Designing a minibinder against Cas8c/Csd1

The target was the CRISPR-associated protein Cas8c/Csd1, subtype I-C/Dvulg, from Lachnospiraceae.

Target sequence, possibly a single domain of the protein: MSLNEESRNRDYLYGRLLAMADRIEYRTFDRDEDGKRVTNAKRYMNAFAQHPYQTWKVLEERIQPYLQKLDIKERNSYNKTLDEIYELFDEKEFTNNDRLEGLYLLGYHSQSYELKYRPKKAEEEKE

Starting minibinder sequence: MSERFAGAPPADVAALIVLMEALRGPDGPERFARLYQQAVAAGIINPRRFLRFLRRVRDEAPPEERELYDEAIRIVESLQ

All structures were predicted, and every effect on binding was computed from them rather than measured.

The first candidate carried p.Ile44Tyr, in a binder loop where isoleucine lay against target Ser7, Tyr12 and Leu103. Scoring placed its predicted binding far below that of the starting design, which remained the template, the best design so far. No reliable binding arrangement emerged, perhaps because the rigid aromatic ring was too large for the site.

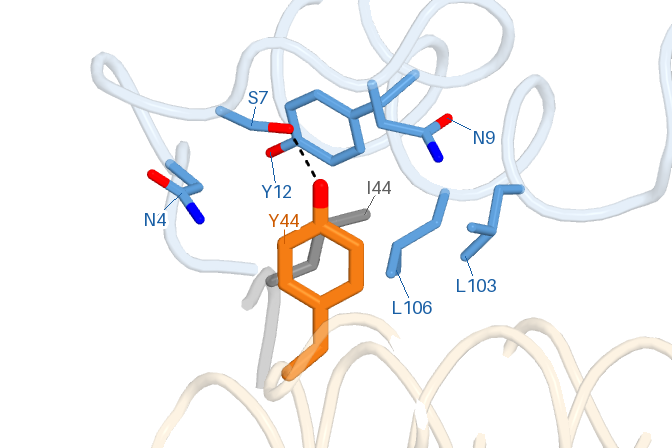
The p.Ile44Tyr site is shown with the old side chain in gray, the new one in orange, and target residues, including Ser7, Tyr12 and Leu103, in blue. Each close-up shows one of several predicted models, with close polar atoms joined by dashes; only those that persist from model to model count as bonds in the text.

In binder helix 2, p.Leu35Tyr replaced a leucine that contacted target Gly102, Leu103 and Leu106. It made for a much worse predicted binder, and the model could not place it with confidence. A glycine lets a partner come close to the target backbone, which may have left little room for tyrosine.

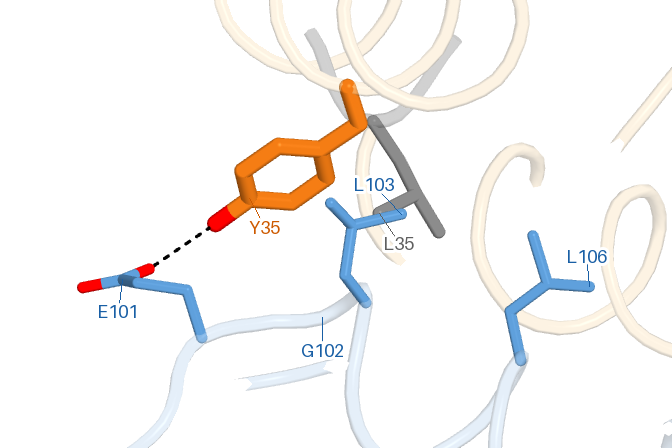
The change p.Leu35Tyr is shown with target Gly102, Leu103 and Leu106.

In binder helix 1, p.Val13Glu altered a valine resting on target Tyr113. The model suggested far lower affinity than before and gave no dependable complex. Glutamate probably paid a price for losing water around its charge beside the aromatic ring.

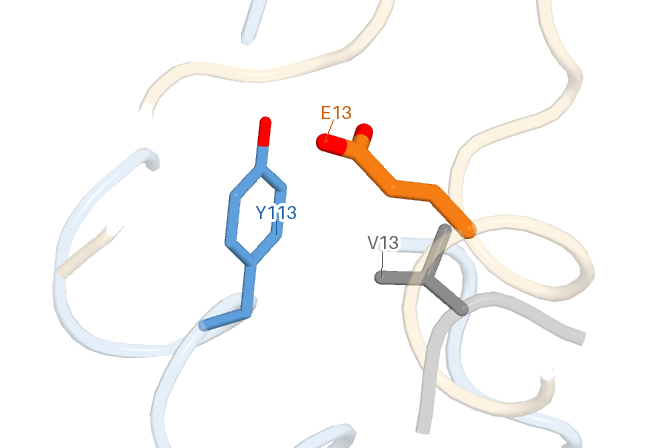
The change p.Val13Glu appears beside target Tyr113.

The change p.Pro10Val replaced a helix 1 proline that also met target Tyr113. It was predicted to leave binding about the same, and the template kept proline. Valine reached target Ser110 and Glu114 as well as Tyr113, but the wider contact brought no evident benefit.

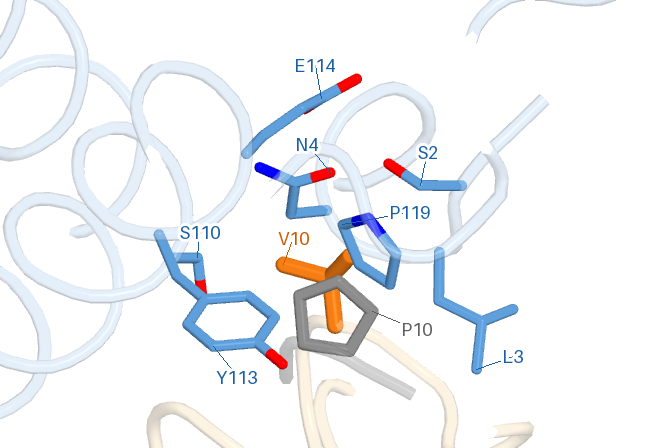
Target Ser110, Tyr113 and Glu114 are among the residues drawn around p.Pro10Val.

The next candidate combined p.Leu16Ala in helix 1, p.Asn46Lys in a loop and p.Glu71Gln in helix 4. None of the old residues touched the target consistently. The prediction was favorable, and this candidate became the template. Binder Lys46 formed a salt bridge with target Glu5, while binder Ala16 and Gln71 made no lasting contact. The charge pairing was a plausible contributor, but the three changes were never separated, so none could take the credit.

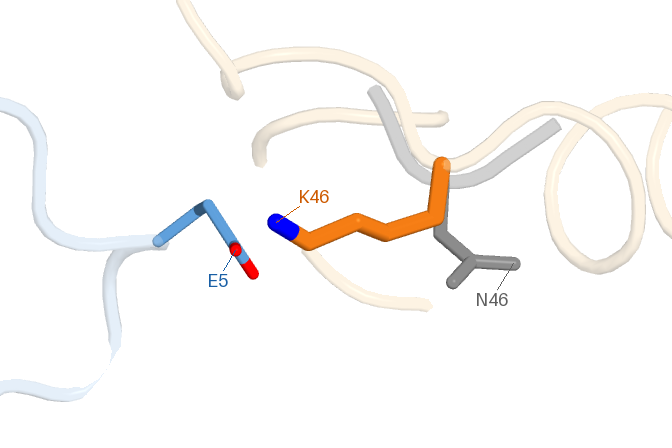
The change p.Asn46Lys is shown with target Glu5.

On this template, p.Val18Ile enlarged a helix 1 valine seated against target Leu105, Leu106 and His109. Its computed binding ranked far below the template's, with no trustworthy placement. Isoleucine is only one carbon larger, so the result suggested a very tight fit.

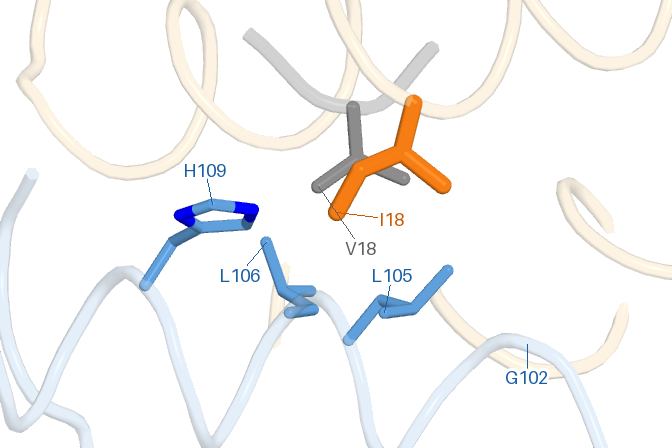
The view of p.Val18Ile includes target Leu105, Leu106 and His109.

Another candidate joined p.Ala39Asp and p.Ala42Glu in helix 2 with p.Ile44Met in the following loop. Binder Ala39 had grazed target Leu103 and Leu106, Ala42 had met target Asn9, and Ile44 had leaned on target Tyr12 and Leu103. Together the changes made for a much worse modelled binder, whose position on the target was uncertain. Charge near the leucines, crowding or the loss of isoleucine's shape could each have been responsible.

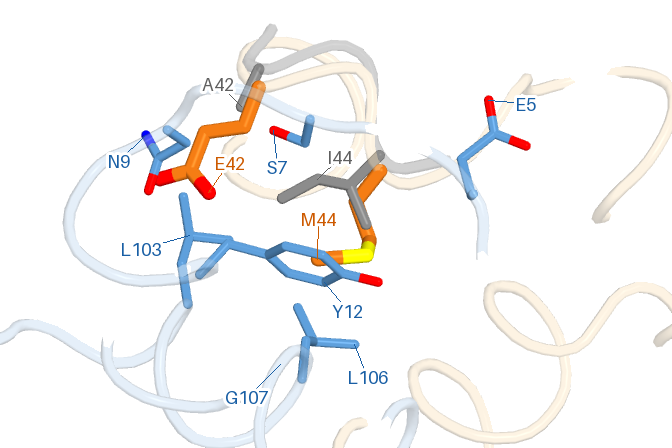
The changes p.Ile44Met and p.Ala42Glu are overlaid on the earlier pose, near target Asn9, Tyr12 and Leu103.

The change p.Phe5Ser removed an aromatic ring from a binder loop, where it only brushed target Tyr113. The model put affinity far lower than before and found no convincing arrangement. So light a contact did not explain the loss, although phenylalanine may have helped to shape the loop.

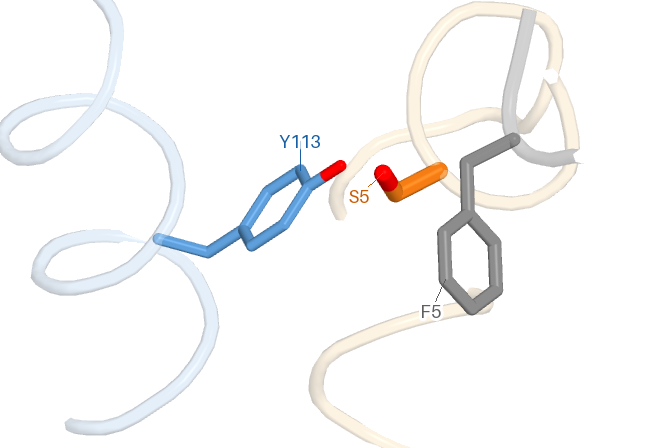
The change p.Phe5Ser is overlaid on the earlier pose beside target Tyr113.

With p.Ala42Gln, the helix 2 alanine against target Asn9 was changed alone. This was predicted to weaken binding greatly, and the complex was poorly defined. Both longer side chains tried here belonged to much poorer candidates, consistent with space for little more than a methyl group.

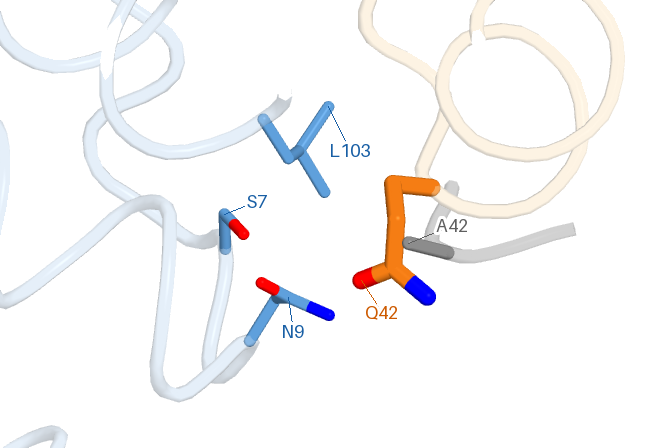
Target Ser7, Asn9 and Leu103 are drawn around p.Ala42Gln.

The change p.Leu35Met returned to the helix 2 leucine facing target Gly102, Leu103 and Leu106. The prediction was strongly unfavorable and offered no reliable contacts. Methionine is hydrophobic and similar in size, so leucine's branched shape seemed to matter.

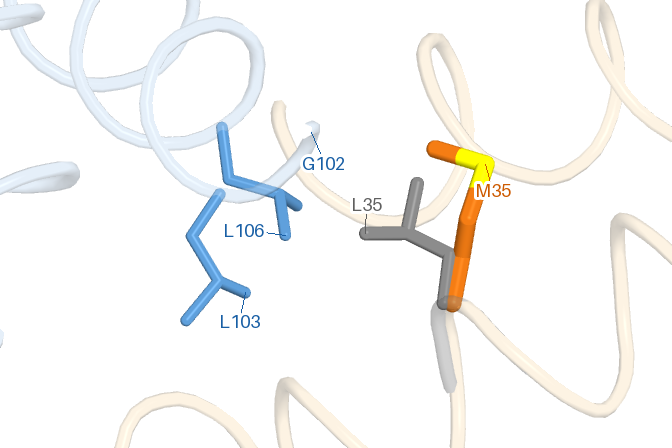
The change p.Leu35Met is laid onto the earlier pose with target Gly102, Leu103 and Leu106.

Next, p.Lys46Arg exchanged the loop lysine that paired with target Glu5. Scoring placed predicted binding roughly level with the template, and lysine stayed. Arginine only skimmed target Glu5 and Glu6, suggesting that this particular salt bridge was dispensable, at least with a positive charge still nearby.

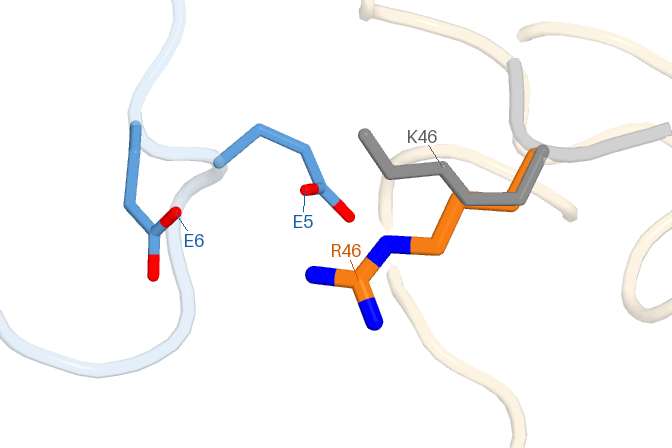
The change p.Lys46Arg appears with target Glu5 and Glu6.

The change p.Pro10Tyr put an aromatic ring where the helix 1 proline met target Tyr113. It made for an essentially unchanged predicted binder and was not retained. Tyrosine contacted target Leu3, Tyr113 and Glu114, and binder Arg49 gained contact with target Glu5. As with valine, the position seemed to accept another side chain without rewarding it.

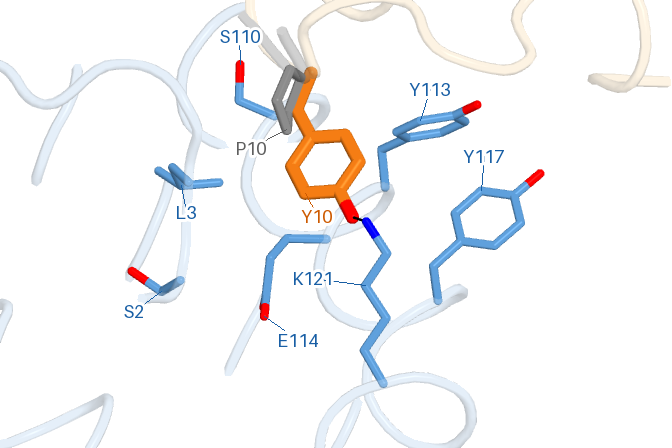
The surroundings of p.Pro10Tyr include target Leu3, Tyr113 and Glu114.

With p.Leu35Arg, a charged residue replaced the leucine against target Gly102, Leu103 and Leu106. The model suggested much lower affinity and could not settle on a binding arrangement. Arginine was probably ill suited to this nonpolar patch, which, given the tyrosine and methionine results, appeared to select for shape as well as hydrophobicity.

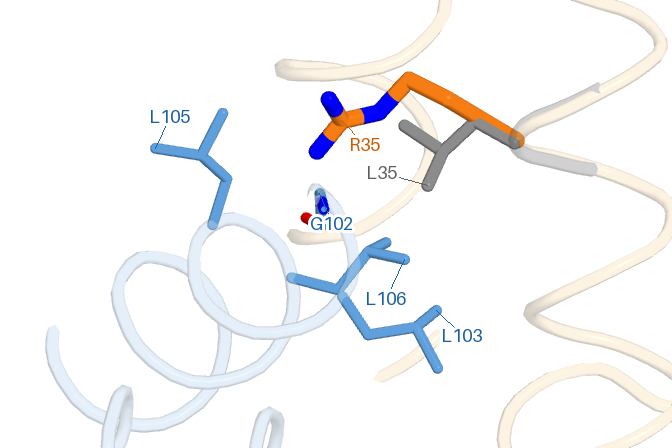
The change p.Leu35Arg is superimposed on the earlier pose near target Gly102, Leu103 and Leu106.

The change p.Pro9Ser altered a loop proline, just before helix 1, that had no persistent target contact. It was predicted to strengthen binding and entered the template. Serine lightly touched target Asn4. Elsewhere, binder Arg4 came to rest on target Tyr117 and binder Ile17 on target His109, while binder Leu35 lost contact with target Leu106. Releasing proline's backbone constraint may have let the loop and helix settle better against the target.

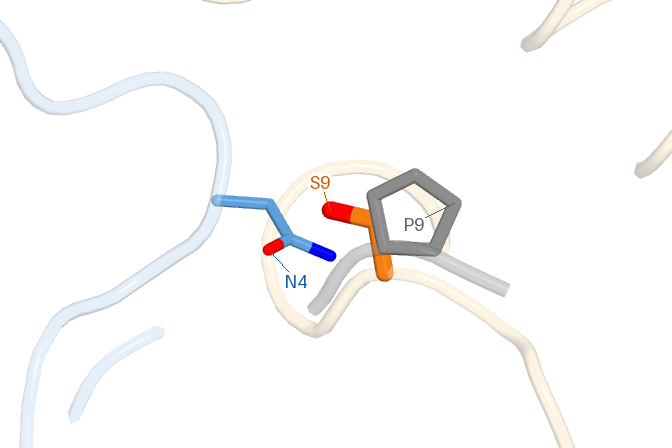
The change p.Pro9Ser is shown beside target Asn4.

Near the binder's N terminus, p.Glu3Ser shortened a loop glutamate that grazed target Tyr113 and Tyr117. Computed binding fell far below that of the template. Serine made no consistent contact, and binder Arg4 lost its packing against target Tyr117. The longer side chain may have helped to position that neighbor.

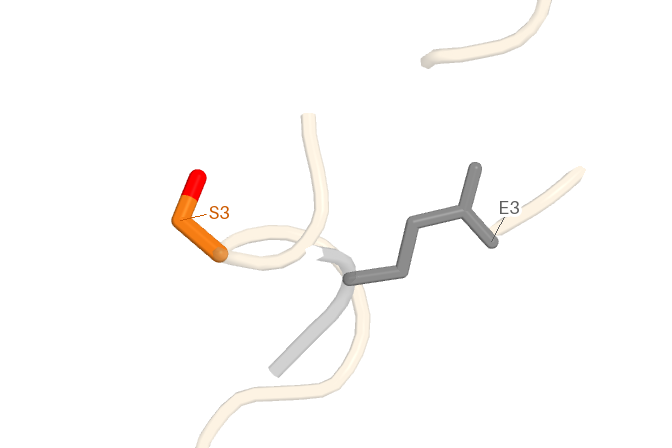
The p.Glu3Ser site is shown with the old binder laid onto the new pose.

In helix 1, p.Ala14Gly trimmed an alanine that sat against target His109 and Ser110. This made for a better predicted binder, which became the template. Glycine only brushed target Leu106, His109 and Ser110, but binder Pro10 and Ala11 gained backbone hydrogen bonds to target Ser110, and Ala11 also contacted target Glu6. Glycine usually destabilizes helices, yet here losing the methyl group probably allowed a closer approach.

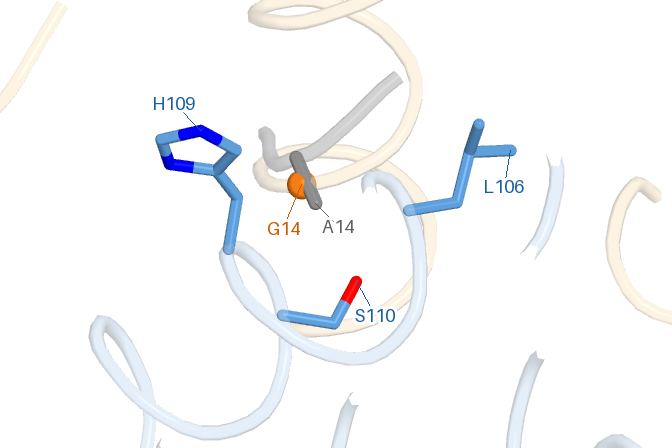
Target Leu106, His109 and Ser110 are drawn around p.Ala14Gly.

The change p.Glu3Lys reversed the charge of the loop glutamate that lightly met target Tyr113 and Tyr117. The model left affinity about where it was, so glutamate remained. Lysine grazed target Tyr117, and binder Arg4 lost a backbone hydrogen bond to that residue. Set beside the serine result, this suggested that length mattered more than charge, although the templates differed.

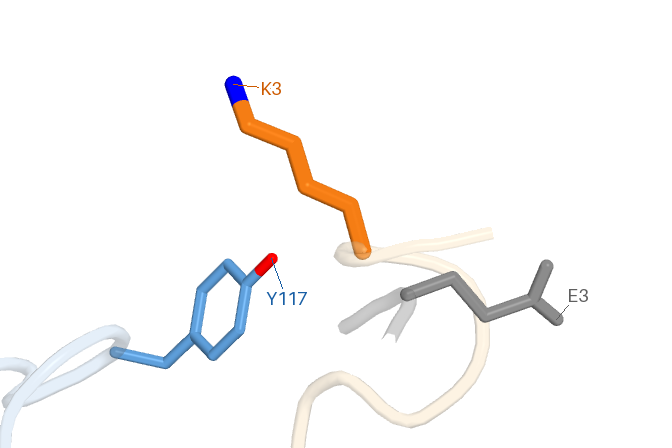
The change p.Glu3Lys appears next to target Tyr117.

The change p.Val13Met lengthened the helix 1 side chain lying on target Tyr113. It was predicted to have little effect on binding and was not kept. Methionine preserved the contact. Given the glutamate result, this site seemed to need a nonpolar residue more than an exact shape.

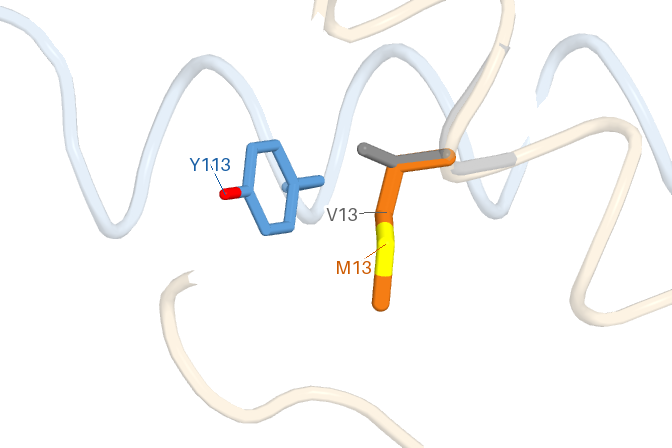
The change p.Val13Met is shown with target Tyr113.

In helix 3, p.Arg49Ala removed an arginine that formed a salt bridge with target Glu6. The predicted effect was negligible, and the template kept arginine. Alanine had no stable target contact. The bridge may have added little because water competes for surface charges, or because binder Lys46 also paired with target Glu6.

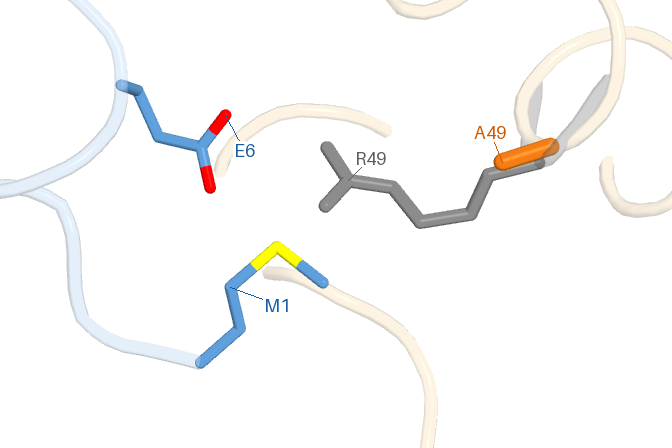
The view of p.Arg49Ala includes target Met1 and Glu6.

The best design overall carried p.Pro9Ser, p.Ala14Gly, p.Leu16Ala, p.Asn46Lys and p.Glu71Gln. Its predicted binding was far better than that of the starting design, and its interface was modelled with confidence.

Final sequence: MSERFAGASPADVGAAIVLMEALRGPDGPERFARLYQQAVAAGIIKPRRFLRFLRRVRDEAPPEERELYDQAIRIVESLQ

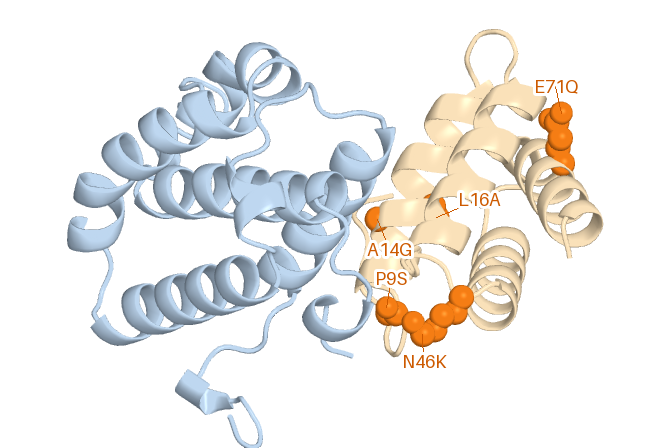
The whole final complex is shown with the target in pale blue, the binder in pale orange, and side chains that differ from the start as orange spheres.

Taken together, the predictions favored closely fitted aliphatic side chains on the target's leucine-rich surface. In the final complex, binder Val18 met target Leu105, Leu106 and His109, binder Leu35 met target Gly102 and Leu106, and binder Ile44 met target Ser7, Tyr12 and Leu103. Small residues were favored where the chains came close: alanine at binder position 42, beside target Ser7 and Asn9, and glycine at 14, which accompanied backbone hydrogen bonds from binder Pro10 and Ala11 to target Ser110.

Around target Tyr113 and Tyr117, the predictions favored a binder with valine or methionine at 13, phenylalanine at 5, a long side chain of either charge at 3, and Arg4 in contact, apparently helped by serine in place of proline at 9. Binder position 10 was tolerant. Binder Lys46 and Arg49 complemented target Glu6, although no individual salt bridge was shown to be essential. The predictions argued against enlarging binder residues 18, 42 or 44, replacing Leu35 even with methionine, putting an acidic residue at 13, or cutting residues 3 or 5 down to serine.